Engineer: How does a nanobody cover exposed hydrophobic side chains while also satisfying the acidic residues beside them? That is the problem at this site on the HupH hydrogenase expression protein C-terminal domain-containing protein from Thiotrichales.

The target is: MSLNAIPVHTETVATGNLRPVMHEIRQALSDLIVHGTHGMIDLHSLPFSPQEYAALDEFLGEGEIDLTLNVLGKTRLRESGYAGIWRIEHFDGNDKRIGYFIEIGHVPEILRSQCDDIKEGLAAMTTILAMEEDNNEDANT

The starting nanobody is: QLQLVESGGGLVQAGGSMRLSCAASRNIEGYLVGWHRQAPGKQRELVAKIFLDGPLYADSVKGRFTISRDNTKNTVYLQMNSLKVEDTAVYYCAAGRGYRGTTYWGQGTQVTVSS

Folding the sequences together gives this model.
Amino acid sequence: MSLNAIPVHTETVATGNLRPVMHEIRQALSDLIVHGTHGMIDLHSLPFSPQEYAALDEFLGEGEIDLTLNVLGKTRLRESGYAGIWRIEHFDGNDKRIGYFIEIGHVPEILRSQCDDIKEGLAAMTTILAMEEDNNEDANT
Amino acid sequence: QLQLVESGGGLVQAGGSMRLSCAASRNIEGYLVGWHRQAPGKQRELVAKIFLDGPLYADSVKGRFTISRDNTKNTVYLQMNSLKVEDTAVYYCAAGRGYRGTTYWGQGTQVTVSS
């Protein structure tokens, strides 16, 4: 049923987008190596059958990383069998998939700590440690 | 602290259009941002969110609502077309940081769709 499987009799389940998407992924991976260009493919913006989703998933395979994030709903991040190719799935509150992206990059951007977040964390940690210093000075005297 | 302030709510006839705005107190470019709504007696539900790679919609609004952002104004928009009475709710702007981030919520703006 995937493009890599022995064909079965399927009359019209294919949209014709599976192989173009596979080639787009390959080109994006080449662009990552050659130009350092981060890539993103929005599968939900395409006509894509359930059989084509399954075939693409089989083609991409599985890597070692499988994460679930809870930021404005559930997001599942899975590494493919190809380094630099990541599946990013977004869900609603009923566990329905509302978005599916293929991200091509060294690491998915959603995992990046933002500089403002880091600065806020530093300020908070600094405040706590200053309070602990005052307590420890009392204890040492 | 990131503050979010919604505007643009009000009363509208069914079939009408309305645009909500959410002004952020600082740059939100790296944030996952979105809109949730809560109708009386119901749980707060996702309406739309926008991630670096594009917009995402709940099925109930897909094709009728459009989320967008203007990073130069630190503003997120929700264009609501073909409004239905079922869209009546308080609409909340939300922003979440990436991995392990805190979610920030606005105060909400009422949208009322009359038949």
């Amino acid at each position: 049923m995937s493009l890599n499987a022995i064909p079965v009799h399927t009359e019209t389940v294919a949209t014709g987008n599976l192989r173009p998407v596979m080639h787009e992924i390959r080109q994006a991976l080449s662009d990552l190596i050659v130009h350092g260009t981060h890539g993103m493919i929005d599968l939900h913006s395409l006509p894509f059958s359930p059989q084509e989703y399954a075939a693409l998933d089989e083609f991409l395979g599985e890597g070692e990383i499988d994460l679930t994030l809870n930021v404005l709903g559930k997001t599942r991040l899975r590494e493919s069998g190809y380094a630099g190719i990541w599946r990013i799935e977004h869900f609603d509150g009923n566990d329905k998939r509302i978005g599916y992206f293929i991200e091509i990059g060294h690491v998915p951007e959603i995992l990046r700590s933002q500089c403002d977040d880091i600065k806020e964390g530093l300020a908070a940690m600094t405040t706590i440690l200053a309070m602990e210093e005052d307590n420890n000075e009392d204890a040492n005297t | 602290q990131l503050q979010l302030v919604e505007s643009g709510g009000g009363l509208v006839q069914a079939g009408g259009s309305m645009r909500l705005s959410c002004a952020a107190s600082r740059n939100i470019e790296g944030y996952l941002v979105g809109w949730h709504r809560q109708a009386p007696g119901k749980q707060r539900e996702l309406v739309a969110k926008i991630f670096l790679d594009g917009p995402l919609y709940a099925d109930s609004v897909k094709g009728r609502f459009t989320i967008s952002r203007d990073n130069t104004k630190n503003t997120v928009y929700l264009q609501m077309n073909s409004l239905k009475v079922e869209d009546t709710a308080v609409y909340y702007c939300a922003a979440g940081r990436g991995y392990r981030g805190t979610t920030y919520w606005g105060q909400g703006t009422q949208v009322t769709v009359s038949s």

Analyst: All structures and binding effects here are computed predictions, not experimental measurements. Numbering runs sequentially along each chain, without an antibody scheme. Initially, the binder's CDR2 lies against target H90 and F101, while binder R26 and R97 pair with an acidic helix.

Engineer: What does V33I in CDR1 do to the interaction?

Analyst: Nothing notable; the predicted interaction holds. Either side chain only grazes target L72, so the extra carbon seems to add little.

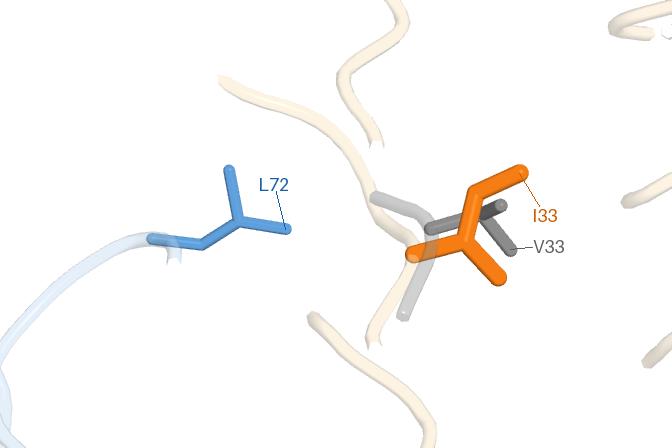
V33I beside target L72, with the old side chain gray, the new one orange and target residues blue. The close-ups each come from a single predicted structure, whose polar contacts are dashed; the discussion ignores those that don't recur across predictions.

Engineer: Does D53V in CDR2 make a better binder?

Analyst: No, it is predicted to be about the same. Valine rests on target M40 and F101 as aspartate does, while binder K49 loses its hydrogen bond to the target's L72 backbone.

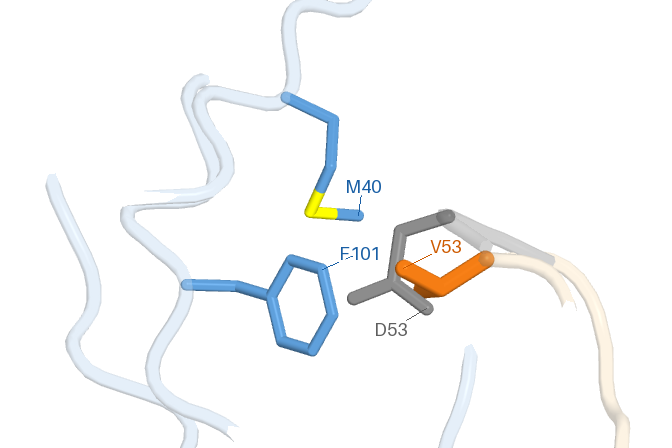
D53V with target M40 and F101.

Engineer: Does D53I+L56W, both in CDR2, retain, exceed or fall short of the running best's binding?

Analyst: It falls short in the prediction. Isoleucine keeps the contacts with target M40 and F101, and tryptophan adds target G99 to H90, I98 and F101. The large ring may fit poorly against these strands, but neither mutation is isolated.

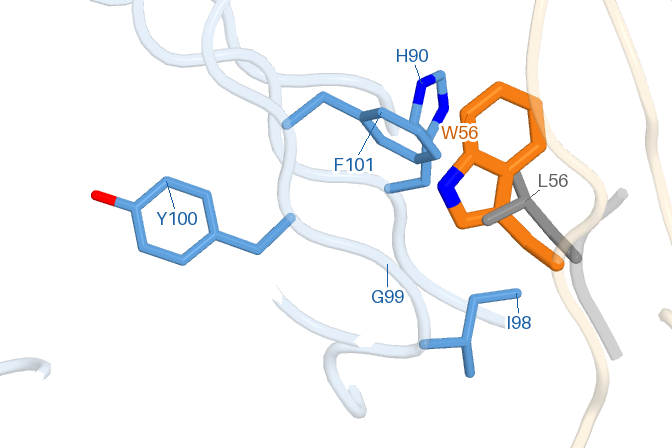
L56W with target H90, I98, G99 and F101.

Engineer: What is your best estimate for D53M?

Analyst: It preserves binding, by this estimate. Methionine also meets target M40 and F101, and binder K49 gains a hydrogen bond to the target's V71 backbone. The negative charge appears dispensable.

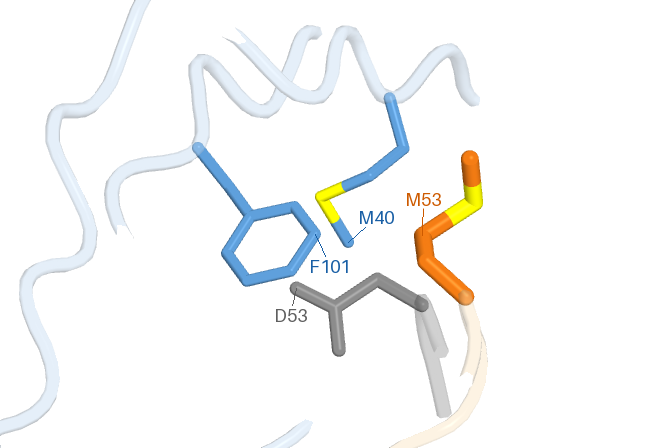
D53M with target M40 and F101.

Engineer: What happens with G34Y+R97H, in CDR1 and CDR3?

Analyst: Predicted binding decreases. Beforehand, binder G34 brushes target L72, and binder R97 forms salt bridges with target D117 and E120. The variant cannot be placed reliably, so crowding by tyrosine and loss of charge with histidine are only possibilities.

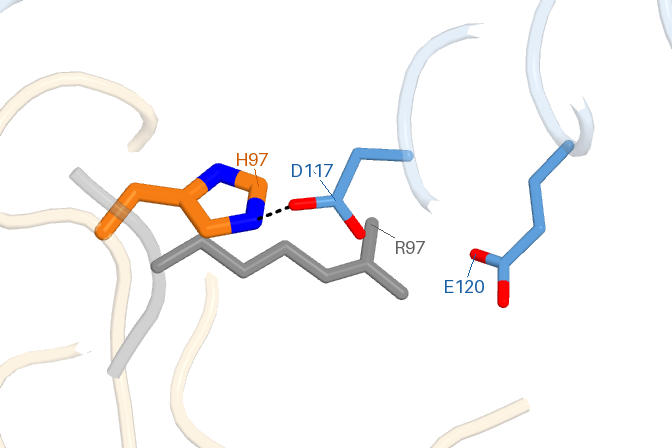
R97H with target D117 and E120.

Engineer: Does G98F in CDR3 make the binder stick better?

Analyst: No, modelled binding stays roughly where it is. Glycine skims target V71 and I110, whereas phenylalanine leans on target L69, without evident benefit.

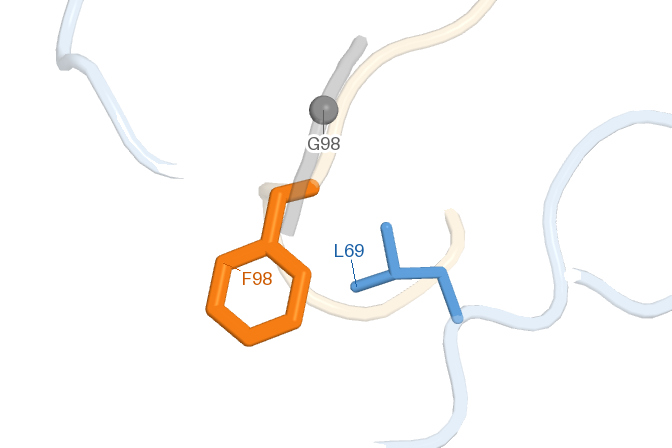
G98F near target L69, with the old binder laid onto the new pose.

Engineer: How does L32G in CDR1 affect the interaction?

Analyst: It is expected to hold. Packing on target V71 gives way to a glancing contact with target L72, and binder K49 moves its hydrogen bond from the target's L72 backbone to that of V71. This leucine seems inessential.

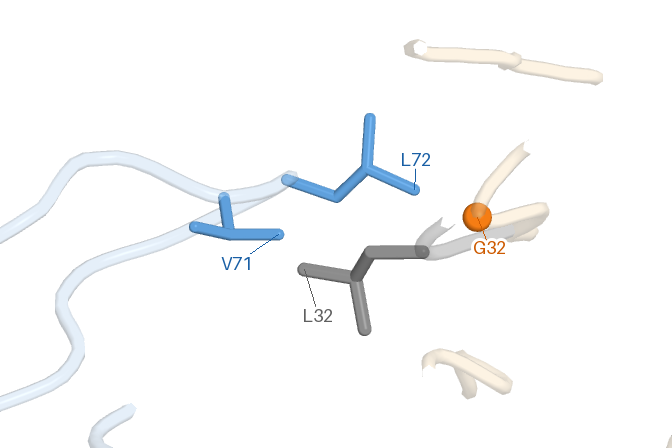
L32G with target V71 and L72.

Engineer: Is the binder better with G96I in CDR3?

Analyst: Yes, it is predicted to be, and this becomes the running best. Glycine hardly reaches target V71 and L72, while isoleucine packs against L72, plausibly burying more hydrophobic surface. Binder K49 gains a hydrogen bond to the target's V71 backbone but stops packing on target H90. Binder R97 shifts its packing from target D117 to D116, and binder R26 loses its salt bridge to target E120.

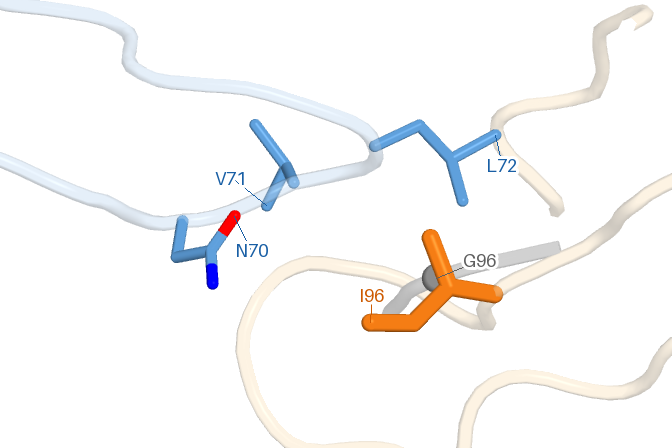
G96I with target N70, V71 and L72.

Engineer: How does G34R+D53M compare with that running best?

Analyst: Its predicted binding falls far short. No trustworthy pose shows what becomes of the contacts with target L72, M40, H90 and F101. D53M alone is neutral in the starting design, so suspicion falls on G34R. Both variants that enlarge binder G34 fare worse, suggesting little room there.

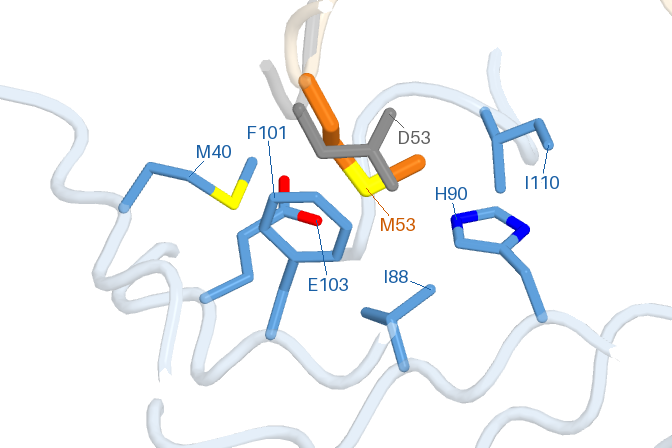
D53M with target M40, H90 and F101.

Engineer: Would you expect D53F to strengthen, weaken or preserve binding?

Analyst: Preserve it, by this estimate. In the running best, aspartate touches target M40 and F101 and hydrogen-bonds to target H90. Phenylalanine packs against H90 and F101 instead, apparently an even trade.

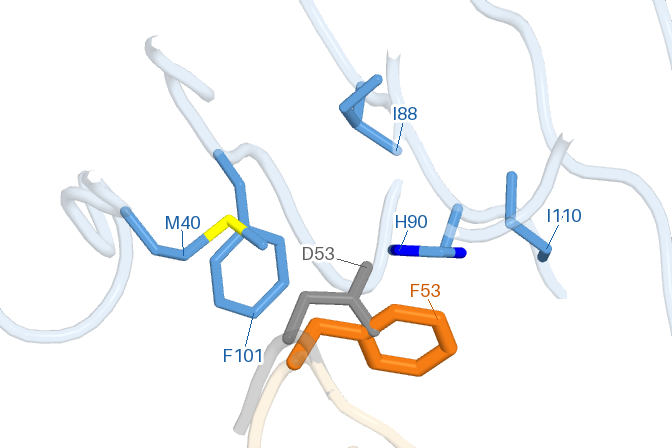
D53F with target M40, H90 and F101.

Engineer: Suppose I introduce Y99F in CDR3. What happens?

Analyst: Computed binding stays put. The ring keeps target L69 and L111 and adds I110, so the hydroxyl looks unnecessary on this nonpolar patch.

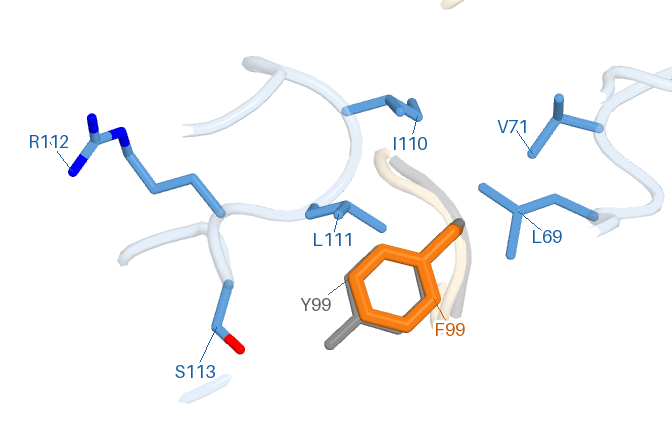
Y99F with target L69, I110 and L111.

Engineer: Does L56H help the binder stick?

Analyst: No, it makes predicted binding worse. Histidine keeps leucine's contacts with target H90, I98 and F101 and adds a hydrogen bond to H90. Binder K49 and R97 also regain packing on target H90 and D117, respectively. These gains don't explain the decline; perhaps burying a polar ring costs more than they repay.

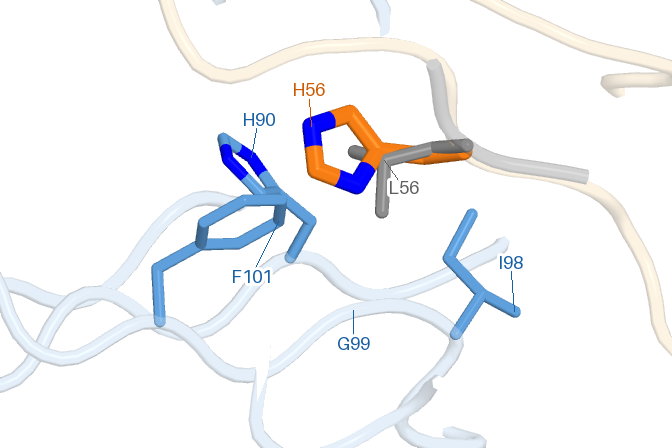
L56H with target H90, I98 and F101.

Engineer: What does L52M+D53G in CDR2 do to the interaction?

Analyst: It tightens the modelled interaction, and both mutations join G96I in the running best. Methionine keeps leucine's contact with target E109 and also reaches I110. Glycine gives up target M40 and the H90 hydrogen bond, and only brushes F101. Methionine's reach or glycine's backbone freedom could be responsible; the two cannot be separated here.

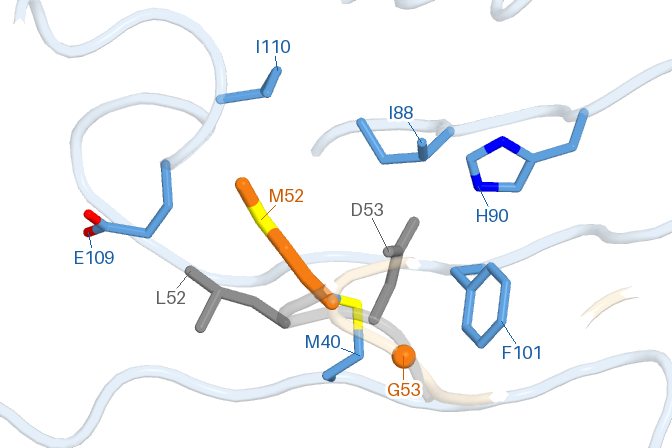
L52M+D53G with target M40, H90, F101, E109 and I110.

Engineer: Does G30K in CDR1 make this a better binder?

Analyst: No, the prediction is much the same. Glycine lightly touches target Q114, and lysine finds no lasting partner. Binder D59 swaps its salt bridge with target K96 for a backbone hydrogen bond with target D92.

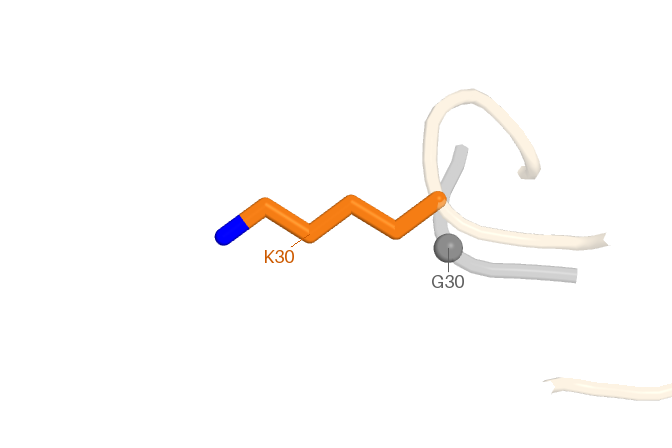
G30K, with no target residue close enough to draw.

Engineer: Does L56V retain, exceed or fall short of the running best's binding?

Analyst: It exceeds it in the prediction and is carried forward. Valine keeps target H90, I98 and F101, while binder K49 gains a hydrogen bond to target H90 and binder F51 reaches target I88. A shorter nonpolar side chain may let its neighbours settle closer, which would also fit the tryptophan and histidine results.

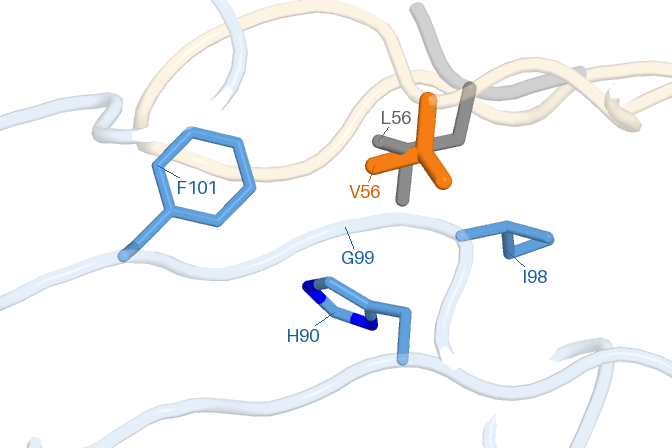
L56V with target H90, I98 and F101.

Engineer: What is your estimate for T103S in CDR3?

Analyst: Binding is expected to be preserved. Both side chains barely reach target L72, and new packing by binder A94 on that leucine brings no clear advantage.

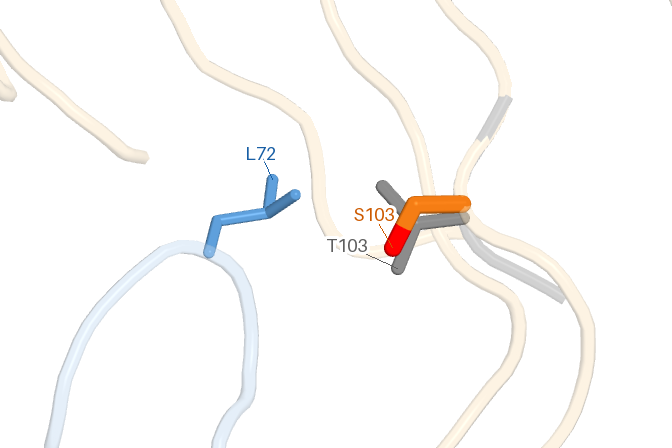
T103S beside target L72.

Engineer: What happens if Y99F goes into the present running best?

Analyst: Predicted binding stays put, so tyrosine remains. Here tyrosine touches target L69, I110 and L111, and phenylalanine drops I110. Either aromatic ring again seems sufficient.

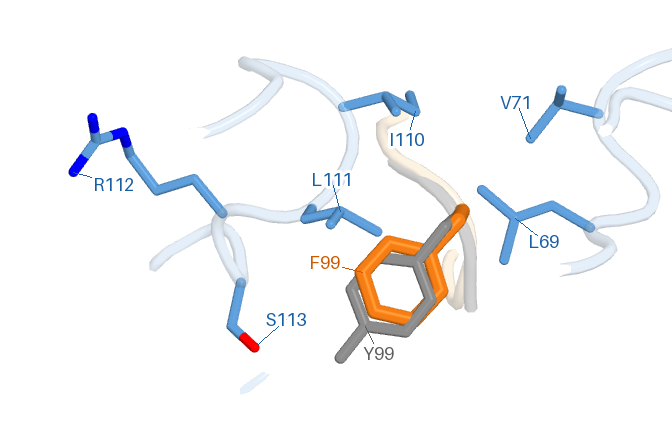
Y99F with target L69, I110 and L111.

Engineer: Which design is best overall?

Analyst: L52M+D53G+L56V+G96I, which is predicted to bind far better than the start and has a confidently modelled interface.

Its sequence is: QLQLVESGGGLVQAGGSMRLSCAASRNIEGYLVGWHRQAPGKQRELVAKIFMGGPVYADSVKGRFTISRDNTKNTVYLQMNSLKVEDTAVYYCAAIRGYRGTTYWGQGTQVTVSS

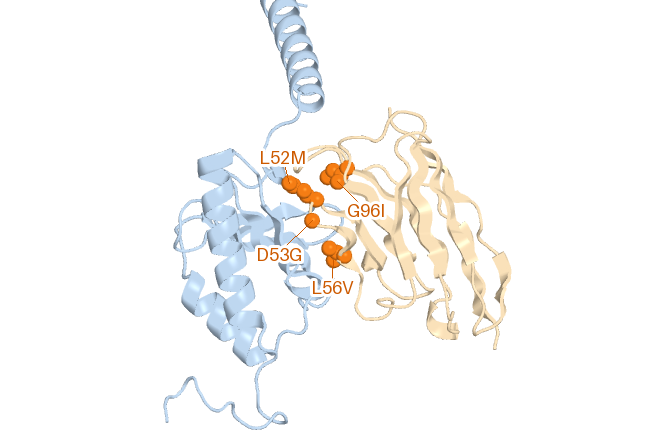
The final complex, target pale blue and binder pale orange, with L52M+D53G+L56V+G96I as orange spheres.

Engineer: So what does this target want from a binder?

Analyst: The predictions favor hydrophobic side chains sized to fit. On the binder, that means isoleucine at 96, joining H36 against target L72, and compact valine at 56 against target H90, I98 and F101. They also favor methionine at 52 together with glycine at 53. Binder F51 covers target I88, H90 and I110, and either tyrosine or phenylalanine at binder position 99 covers target L69 and L111.

Around that packing, the favored design keeps complementary polar groups. Binder K49 hydrogen-bonds to target T75, H90 and the V71 backbone, binder R97 pairs with target D117 and E120, and binder D59 pairs with target K96, although no variant isolates their contributions.

The predictions argue against histidine at binder position 56. Less certainly, because these mutations come in pairs, they disfavor tryptophan there, bulky replacements for binder G34, and histidine in place of binder R97.